Shaping a minibinder for L-threonylcarbamoyladenylate synthase

The starting design is a 63-residue minibinder that rests two helices and a tail loop against a bacterial L-threonylcarbamoyladenylate synthase. Every structure and change in binding described here is computed, and none is measured.

Target sequence: MIIKDNKIENALINLNNGNMIIYETDTLYGLGVDATNSEAILKINKLKKRAMPLSVMLKSINEIRKYASVSENEFKIIEKILPGPFTLLLKPKPSNLSNFVTHNSNKIGIRVPNNKFCLQLLSKFKKPIITTSVNVHGTQSLNNIDEIEEKFFNIDIYEGNVNNDSNGSTILDFMENKINIIRQGDGMFNL

Starting binder: SNEEYIEAINKIMEGAVDADEKFGLTKEQREAIVKALEAFQKAAYEAFTKKNGVDDVYDFSFF

Predicted starting complex, target first:
């Protein structure tokens, strides 16, 4: 159902009940659940027909070091680009995240979206939220709200303003003591 | 192969969700299943990476 009023309060209820949400971001619409809830992440895996590592969104760059190892030099770079349309691949640390976020791999994908709904929701929820594309594996991500509602009718959609021409987030890999651009999306980054 | 590893993980995890939907699991049963799935995924990933090296299991179209 498309939700237009009391979006934060409604989304909090869904997240606290282990339900999926679809929501505006600074790039595309995102699909998410409580990132500390393994049962909820399994629902995303079934919906997408693929159990793979997923990224999380955090309320601020100050939260990143709870979930990932970041040097002072790396943090200075992060301060210049987040909040923003970037996904950072960083070295994970032990945390309260479900093991199904990273699948014990050596990378965690982290976002701090430049989007008021996302940041307000994260501030009130006080836990990381999964953020992934609105699609089934092997299909194009959806960004039109009417198409999303038609295909994912059992999931509440928090309508907002997305970038209709978005190519998704720019993915930066911070591993190996250097920064590599894995995917050029909406975020402009120069090495 | 990387795809064969991913397919094995997908089948087990989907089966757990299907069982809950079909039979209505208790909280304790869901928690036990999650623990078993975590152990399975960890062991399978370690076996895969030992044989093939550290491999990227990411699908960046999800990001």
């Amino acid at each position: 159902m498309i939700i237009k009023d009391n979006k934060i309060e409604n989304a909090l209820i869904n997240l606290n009940n282990g339900n999926m949400i679809i929501y505006e971001t600074d790039t595309l619409y995102g699909l998410g659940v409580d990132a500390t809830n393994s049962e909820a992440i399994l629902k995303i895996n079934k919906l997408k027909k693929r159990a793979m590592p997923l990224s999380v969104m955090l309320k601020s760059i100050n939260e990143i070091r709870k979930y990932a190892s970041v040097s002072e030099n790396e943090f200075k770079i992060i301060e210049k680009i987040l909040p923003g349309p970037f996904t950072l691949l960083l070295k994970p640390k032990p945390s309260n995240l479900s093991n199904f976020v990273t699948h014990n791999s050596n990378k965690i994908g982290i976002r701090v979206p430049n989007n008021k709904f996302c940041l307000q929701l994260l501030s009130k929820f006080k836990k990381p939220i999964i953020t992934t594309s609105v699609n089934v594996h092997g299909t194009q991500s959806l960004n039109n709200i009417d198409e999303i509602e038609e295909k994912f009718f059992n999931i509440d959609i928090y309508e907002g303003n997305v970038n209709n021409d978005s190519n998704g987030s720019t993915i930066l890999d911070f591993m190996e003591n250097k920064i590599n651009i894995i995917r050029q999306g909406d975020g402009m980054f120069n090495l | 192969s990387n795809e064969e590893y991913i397919e094995a993980i997908n089948k087990i995890m989907e089966g757990a969700v299907d069982a809950d939907e079909k039979f209505g699991l208790t909280k304790e049963q869901r928690e036990a299943i999650v623990k078993a799935l975590e152990a399975f995924q960890k062991a399978a990933y370690e076996a895969f990476t030992k044989k093939n090296g550290v491999d990227d299991v990411y699908d960046f179209s999800f990001f």

On the binder's first helix, E3 forms a salt bridge with target R50, D18 and E21 pair with target K46, and M13 lies against target L42, F100 and H103. The second helix runs past target S38, E39 and the stretch from N99 to S105. The tail sets Y58, F60, F62 and F63 against the target's loops and strands. This design is the current lead until a mutant improves on it, and each mutant is built from, and compared with, the current lead.

Q: Any binding penalty from E21G+E38F+V57M?

A: Yes, a large predicted penalty. In the lead, binder E21 pairs with target K46, E38 touches target N99 and F100, and V57 meets target P53. The mutant has no reliable modelled placement. Glycine removes a charge and tends to destabilize helices, which may contribute, but the three effects cannot be separated.

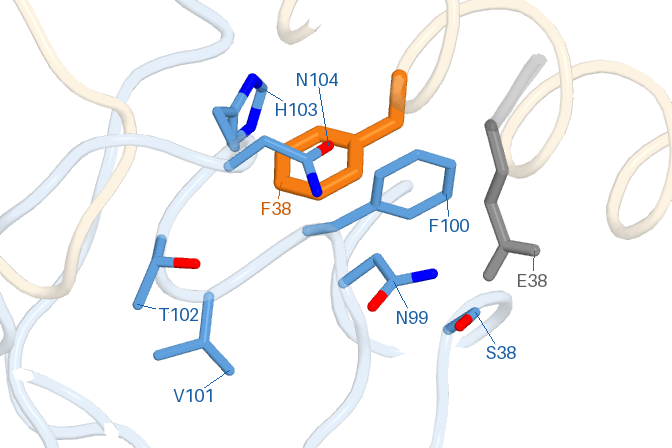
E38F, overlaid on the earlier pose near target N99, F100 and H103, with the old side chain gray, the new one orange and target residues blue. Here and below, any dashes link polar atoms that lie close in one sampled model; the description keeps to bonds found in a majority of the models.

Q: Does D59F cost us anything in binding to the target?

A: Yes, predicted binding falls sharply. Binder D59 touches target M52 and hydrogen-bonds to target H137, whereas phenylalanine finds no lasting partner. The binder shifts, and its V34, L37 and F60 lose contact with target S38, L42 and I182, respectively. The aspartate may help position the tail.

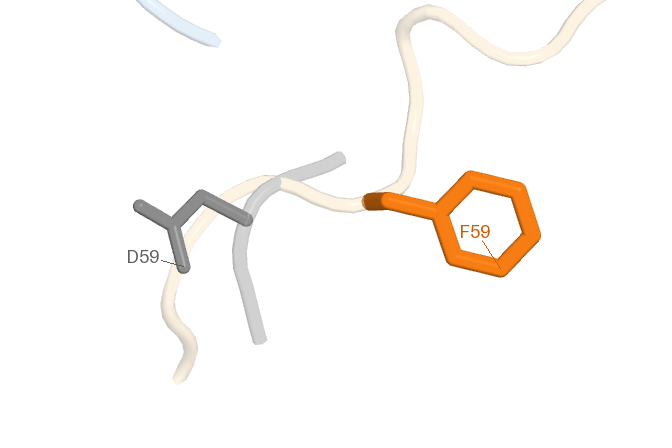
D59F, with the old binder overlaid on the new pose and no target residue near enough to draw.

Q: Does D18W+Q41L+F60M make this a weaker binder?

A: Yes, far weaker in the prediction, with no dependable pose. In the lead, binder D18 pairs with target K46, Q41 hydrogen-bonds to the backbone of target H103, and F60 rests on target L89, I171 and I182. Losing either polar group or the tail ring could be responsible.

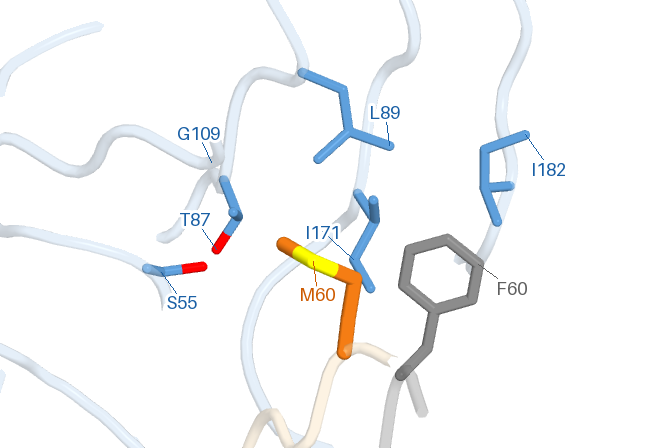
F60M, shown with target L89, I171 and I182.

Q: Does I6V+Q41R+F63Y leave binding intact?

A: No, it severely impairs predicted binding. Binder I6 normally touches target R50, Q41 meets target H103, and F63 sits among target L54, S55, T87, L89 and I171. Tyrosine's hydroxyl may suit that largely nonpolar patch poorly, but the mutant's placement is too uncertain to tell.

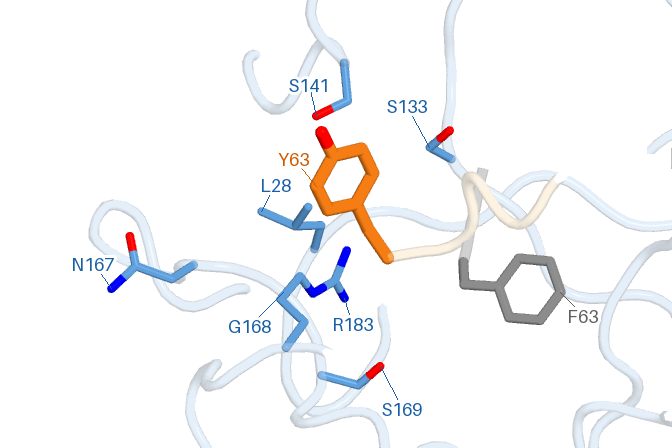
F63Y, shown with target S133, S169 and R183.

Q: Would you keep the L37Q+F62V+F63Y mutant or drop it?

A: Drop it; computed binding suffers greatly. Glutamine puts a polar group where binder L37 meets target L42 and F100, valine removes the ring that lies against target K48, R50, L54 and H137, and F63Y recurs. No trustworthy pose emerges, and no single replacement can be blamed.

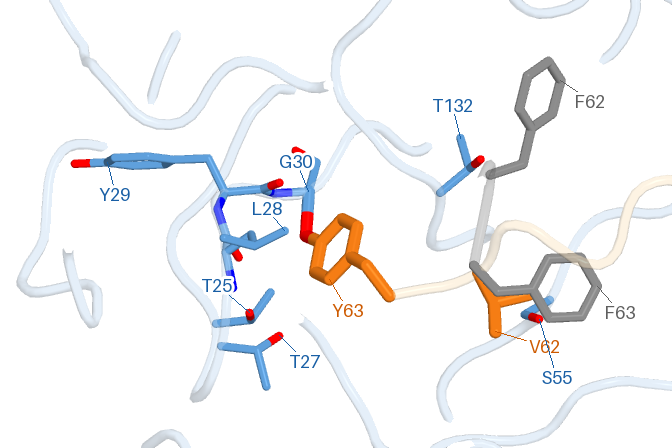
F63Y+F62V, shown with target L28, S55 and T132.

Q: In which direction does Q29D push binding?

A: Upward, by prediction, and this mutant becomes the current lead. Binder position 29, on the second helix, holds no steady contact before or after. Elsewhere, binder N10 gains a hydrogen bond to the backbone of target R50 and Y58 gains target M52 and H103, while binder V34 and L37 lose packing. The effect appears indirect, and the contacts do not explain it.

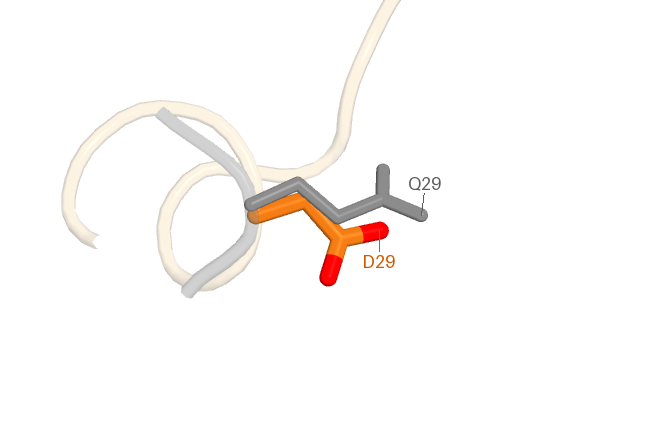
Q29D, with no target residue close enough to show.

Q: Any binding penalty from I9M+F60Y+F63L?

A: None predicted, and no bonus either, so the lead stays. Binder I9 grazes target A51, and methionine holds no contact. Binder position 60, which in this lead lies on target P53, L89 and K107, adds a hydrogen bond to target S105 as tyrosine. Binder L63 keeps target L54 and its backbone bond to target R183 but gives up other packing. Gains and losses may cancel.

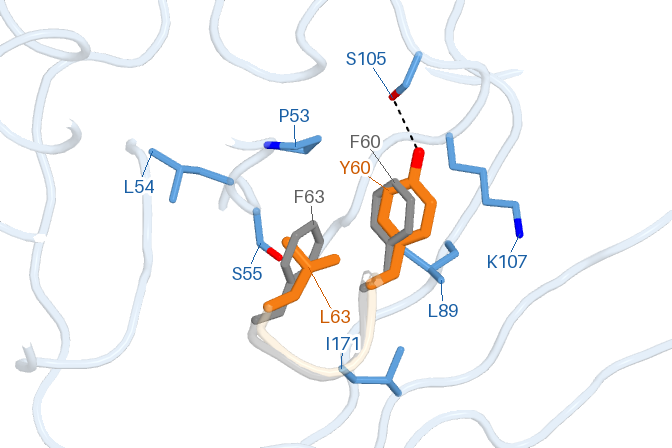
F63L+F60Y beside target P53, L54, L89, S105 and K107.

Q: Does Y58L+F62Y cost us anything?

A: Yes, much of the predicted binding. Binder Y58 spans target M52, P53, H103 and S105, but leucine reaches only P53. The pose shifts, and binder residue 62 moves from target H137 to target S55, T87 and I171. Either replacement could be unsettling the tail.

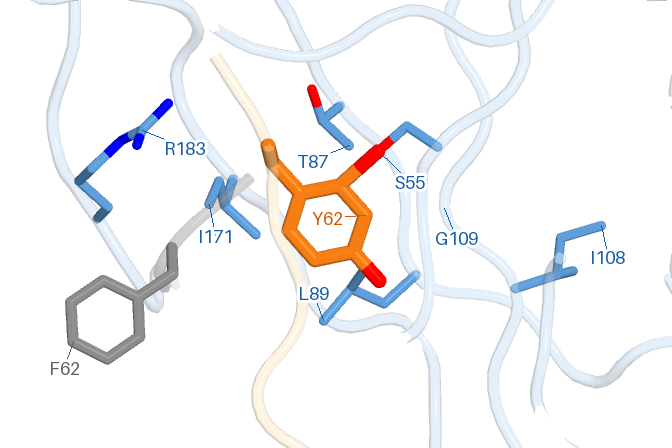
F62Y near target S55, T87, I171 and R183, with the old binder overlaid on the new pose.

Q: Does D18Q+E21M+Y58R weaken the binder's hold on the target?

A: Yes, the expected hold is far weaker, and no convincing pose remains. Both binder acids that pair with target K46 become neutral, and the ring at binder position 58 gives way to a positive charge. Since the site is rich in lysine and arginine, the change in charge is a plausible cause.

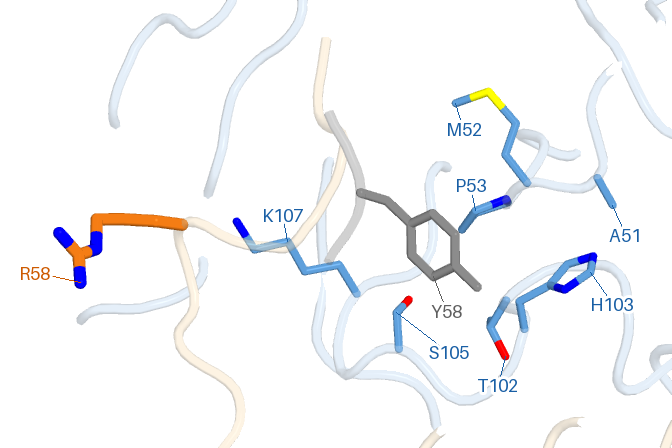
Y58R, overlaid on the earlier pose near target M52, P53, H103 and S105.

Q: Does N10Q+M13F+S61T leave binding intact?

A: Yes, and predicted binding improves, so all three join Q29D in the current lead. Binder Q10 keeps the hydrogen bonds to the backbone of target R50 and A51 and, being longer, also reaches that of target N45. Binder F13 retains target L42, A51 and F100 and adds H103. Binder T61 picks up target I182, and binder D56 gains a hydrogen bond to target S105. Any of these could contribute.

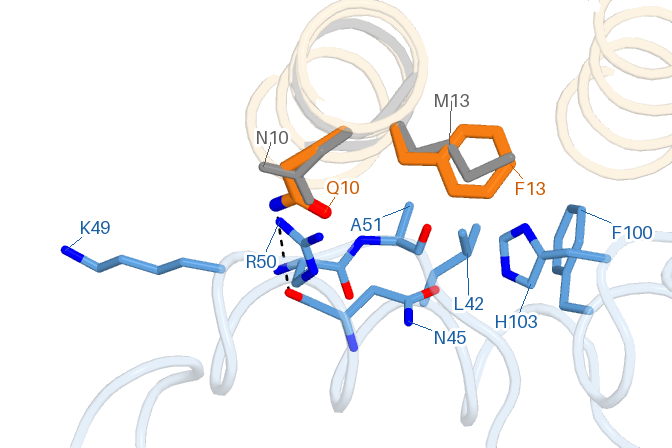
N10Q+M13F among target L42, N45, R50, A51, F100 and H103.

Q: Would you keep E31M+Y58F or drop it?

A: Either way; modelled binding hardly shifts, and the lead is unchanged. Binder E31 only brushes target E39, and methionine finds no stable partner. Binder F58 covers target M52, P53, H103 and S105 just as tyrosine does, suggesting that the ring matters more than its hydroxyl.

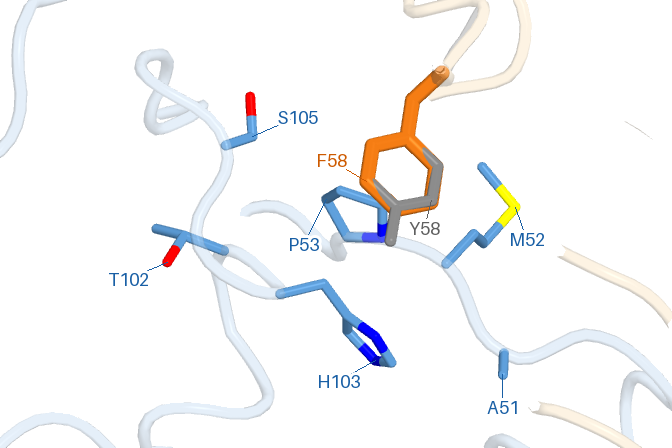
Y58F beside target M52, P53, H103 and S105.

Q: In which direction does E21S+Y58L+F62L push binding?

A: Steeply downward in the prediction, leaving no reliable placement. The binder loses an acid that pairs with target K46, the ring over target P53 and the ring against target H137. Positions 21 and 58 also change in earlier large losses, making them suspects, though neither is tested alone.

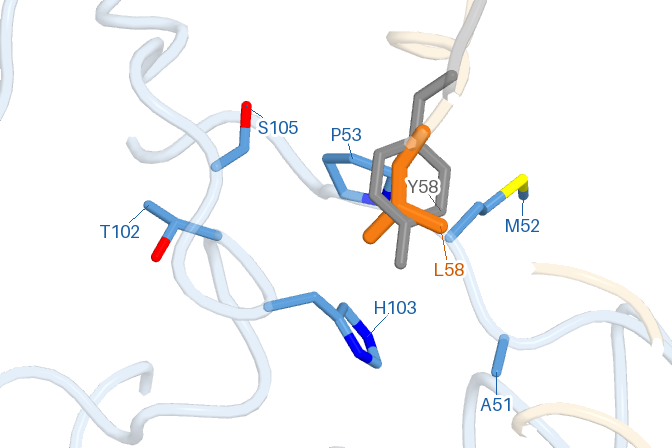
Y58L, shown with target M52, P53, H103 and S105.

Q: Any binding penalty from F13R+D18E?

A: Yes, a heavy computed penalty. Binder R13 keeps phenylalanine's neighbours and even hydrogen-bonds to target N45 and H103, but it brings a charge against nonpolar target L42 and F100. Binder E18, though still acidic, loses the salt bridge to target K46. Either cost may outweigh the new bonds.

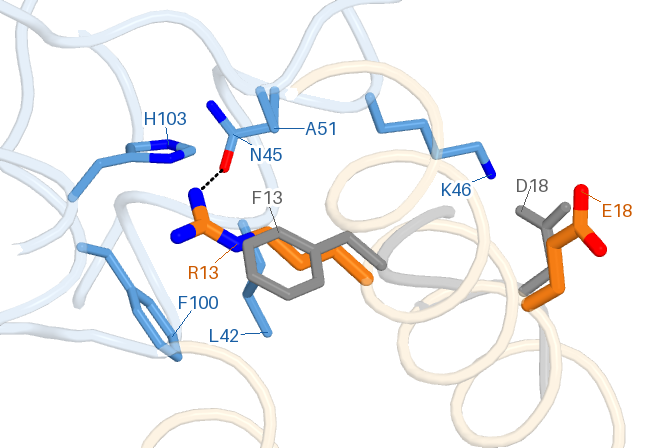
F13R+D18E near target L42, N45, K46, F100 and H103.

Q: Does I9D+Q10L+D56N cost us anything in binding?

A: Yes, predicted binding drops. Binder D9 still touches target A51. Binder L10 lies along target K49 and R50, but its side chain cannot hydrogen-bond to the target backbone, and binder N56 loses the bond to target S105. The missing polar contacts are a likely explanation, with each one's share unknown.

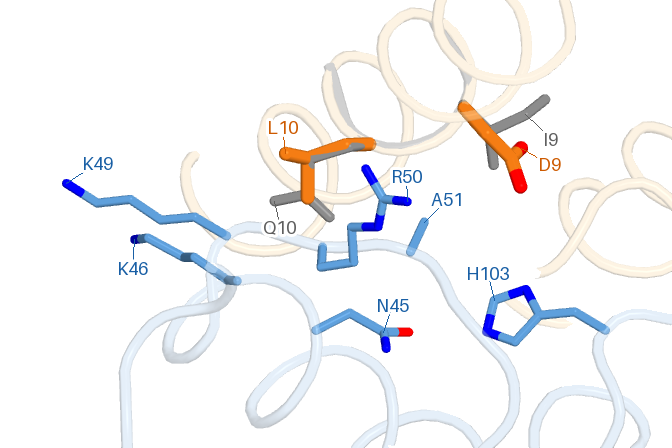
Q10L+I9D near target N45, K49, R50 and A51.

Q: Does E31D make this a weaker binder?

A: No, predicted binding is essentially unchanged, and the lead stays. Binder E31 skims target E39, and aspartate sits close to that same negative charge. Any repulsion seems to matter little at this marginal contact.

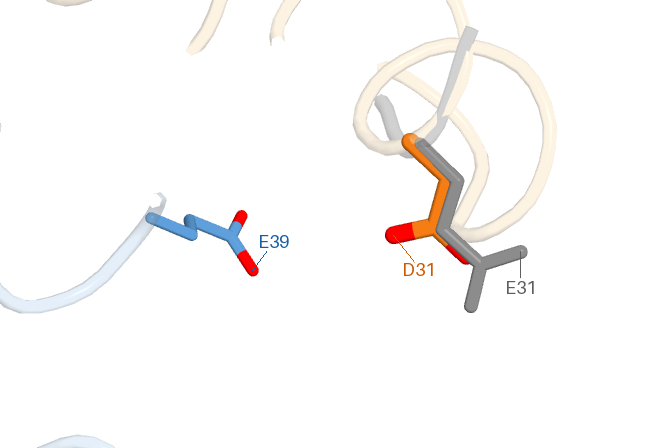
E31D beside target E39.

Q: Does Q41E+F62L leave binding intact?

A: Yes, and it improves modelled binding, so both enter the current lead. Binder Q41 hydrogen-bonds to target N104 and the backbone of target H103, whereas E41 bonds to the histidine's side chain, a natural partner for a carboxylate. Binder L62 only grazes target H137. Elsewhere, binder Y58 gains a bond to the backbone of target H103, and binder E14 meets target K46. Neither replacement can take sole credit, but this lead evidently needs no ring at 62.

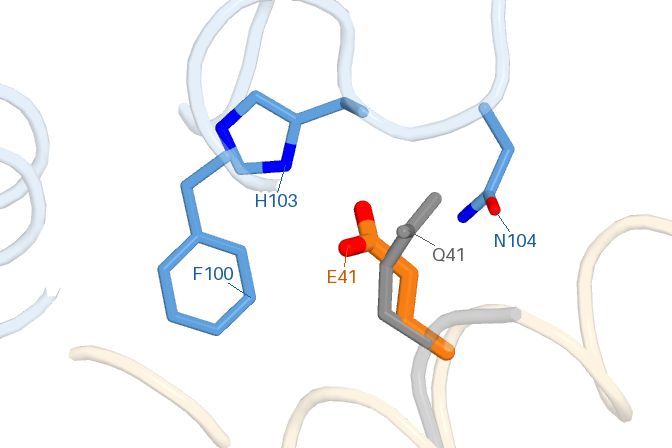
Q41E beside target F100, H103 and N104.

Q: Would you keep the F13W mutant or drop it?

A: Drop it; predicted binding suffers. Tryptophan meets target L42, F100 and H103 as phenylalanine does, while binder I9 gains target A51 and binder V34 loses target S38. These small changes do not clearly explain the loss, though the larger ring may fit less comfortably.

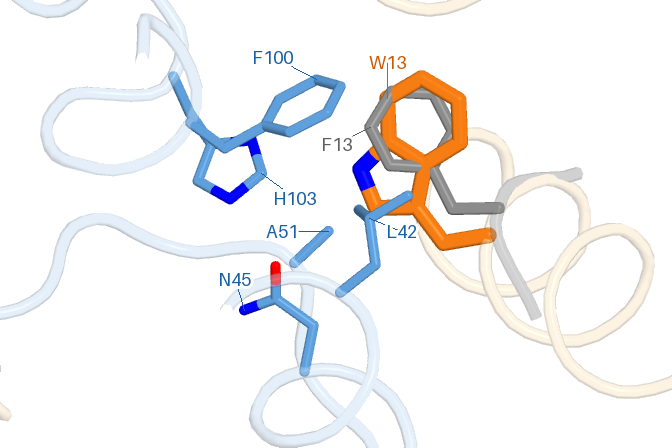
F13W among target L42, F100 and H103.

The best design overall carries N10Q+M13F+Q29D+Q41E+S61T+F62L. It is predicted to bind far better than the start, and its interface is modelled with confidence.

Final binder: SNEEYIEAIQKIFEGAVDADEKFGLTKEDREAIVKALEAFEKAAYEAFTKKNGVDDVYDFTLF

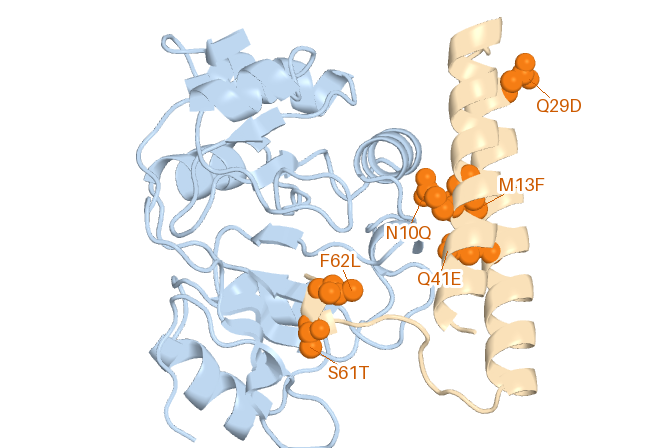
The whole final complex, with the target pale blue, the binder pale orange and side chains that differ from the start as orange spheres.

On the binder's first helix, the predictions favor glutamine at 10 to reach the backbone of target N45, R50 and A51, and phenylalanine at 13 against target L42, F100 and H103. They also favor keeping binder D18 and E21 opposite target K46. On the second helix, they favor glutamate at 41 beside target H103, and aspartate at 29 for reasons the contacts leave open.

In the tail, they favor tyrosine or phenylalanine at 58 over target M52 and P53, an aromatic ring at 60, and a nonpolar side chain at 63, whose backbone bonds to target R183. Binder D56 and T61 add contacts with target S105 and I182, respectively, and leucine is acceptable at 62.

The predictions argue against tryptophan at binder position 13 and phenylalanine at 59, each tested alone. With less certainty, because the replacements come in groups, they also argue against arginine at 13, leucine at 10, leucine or arginine at 41 or 58, tyrosine at 63, and any change to the acids facing target K46.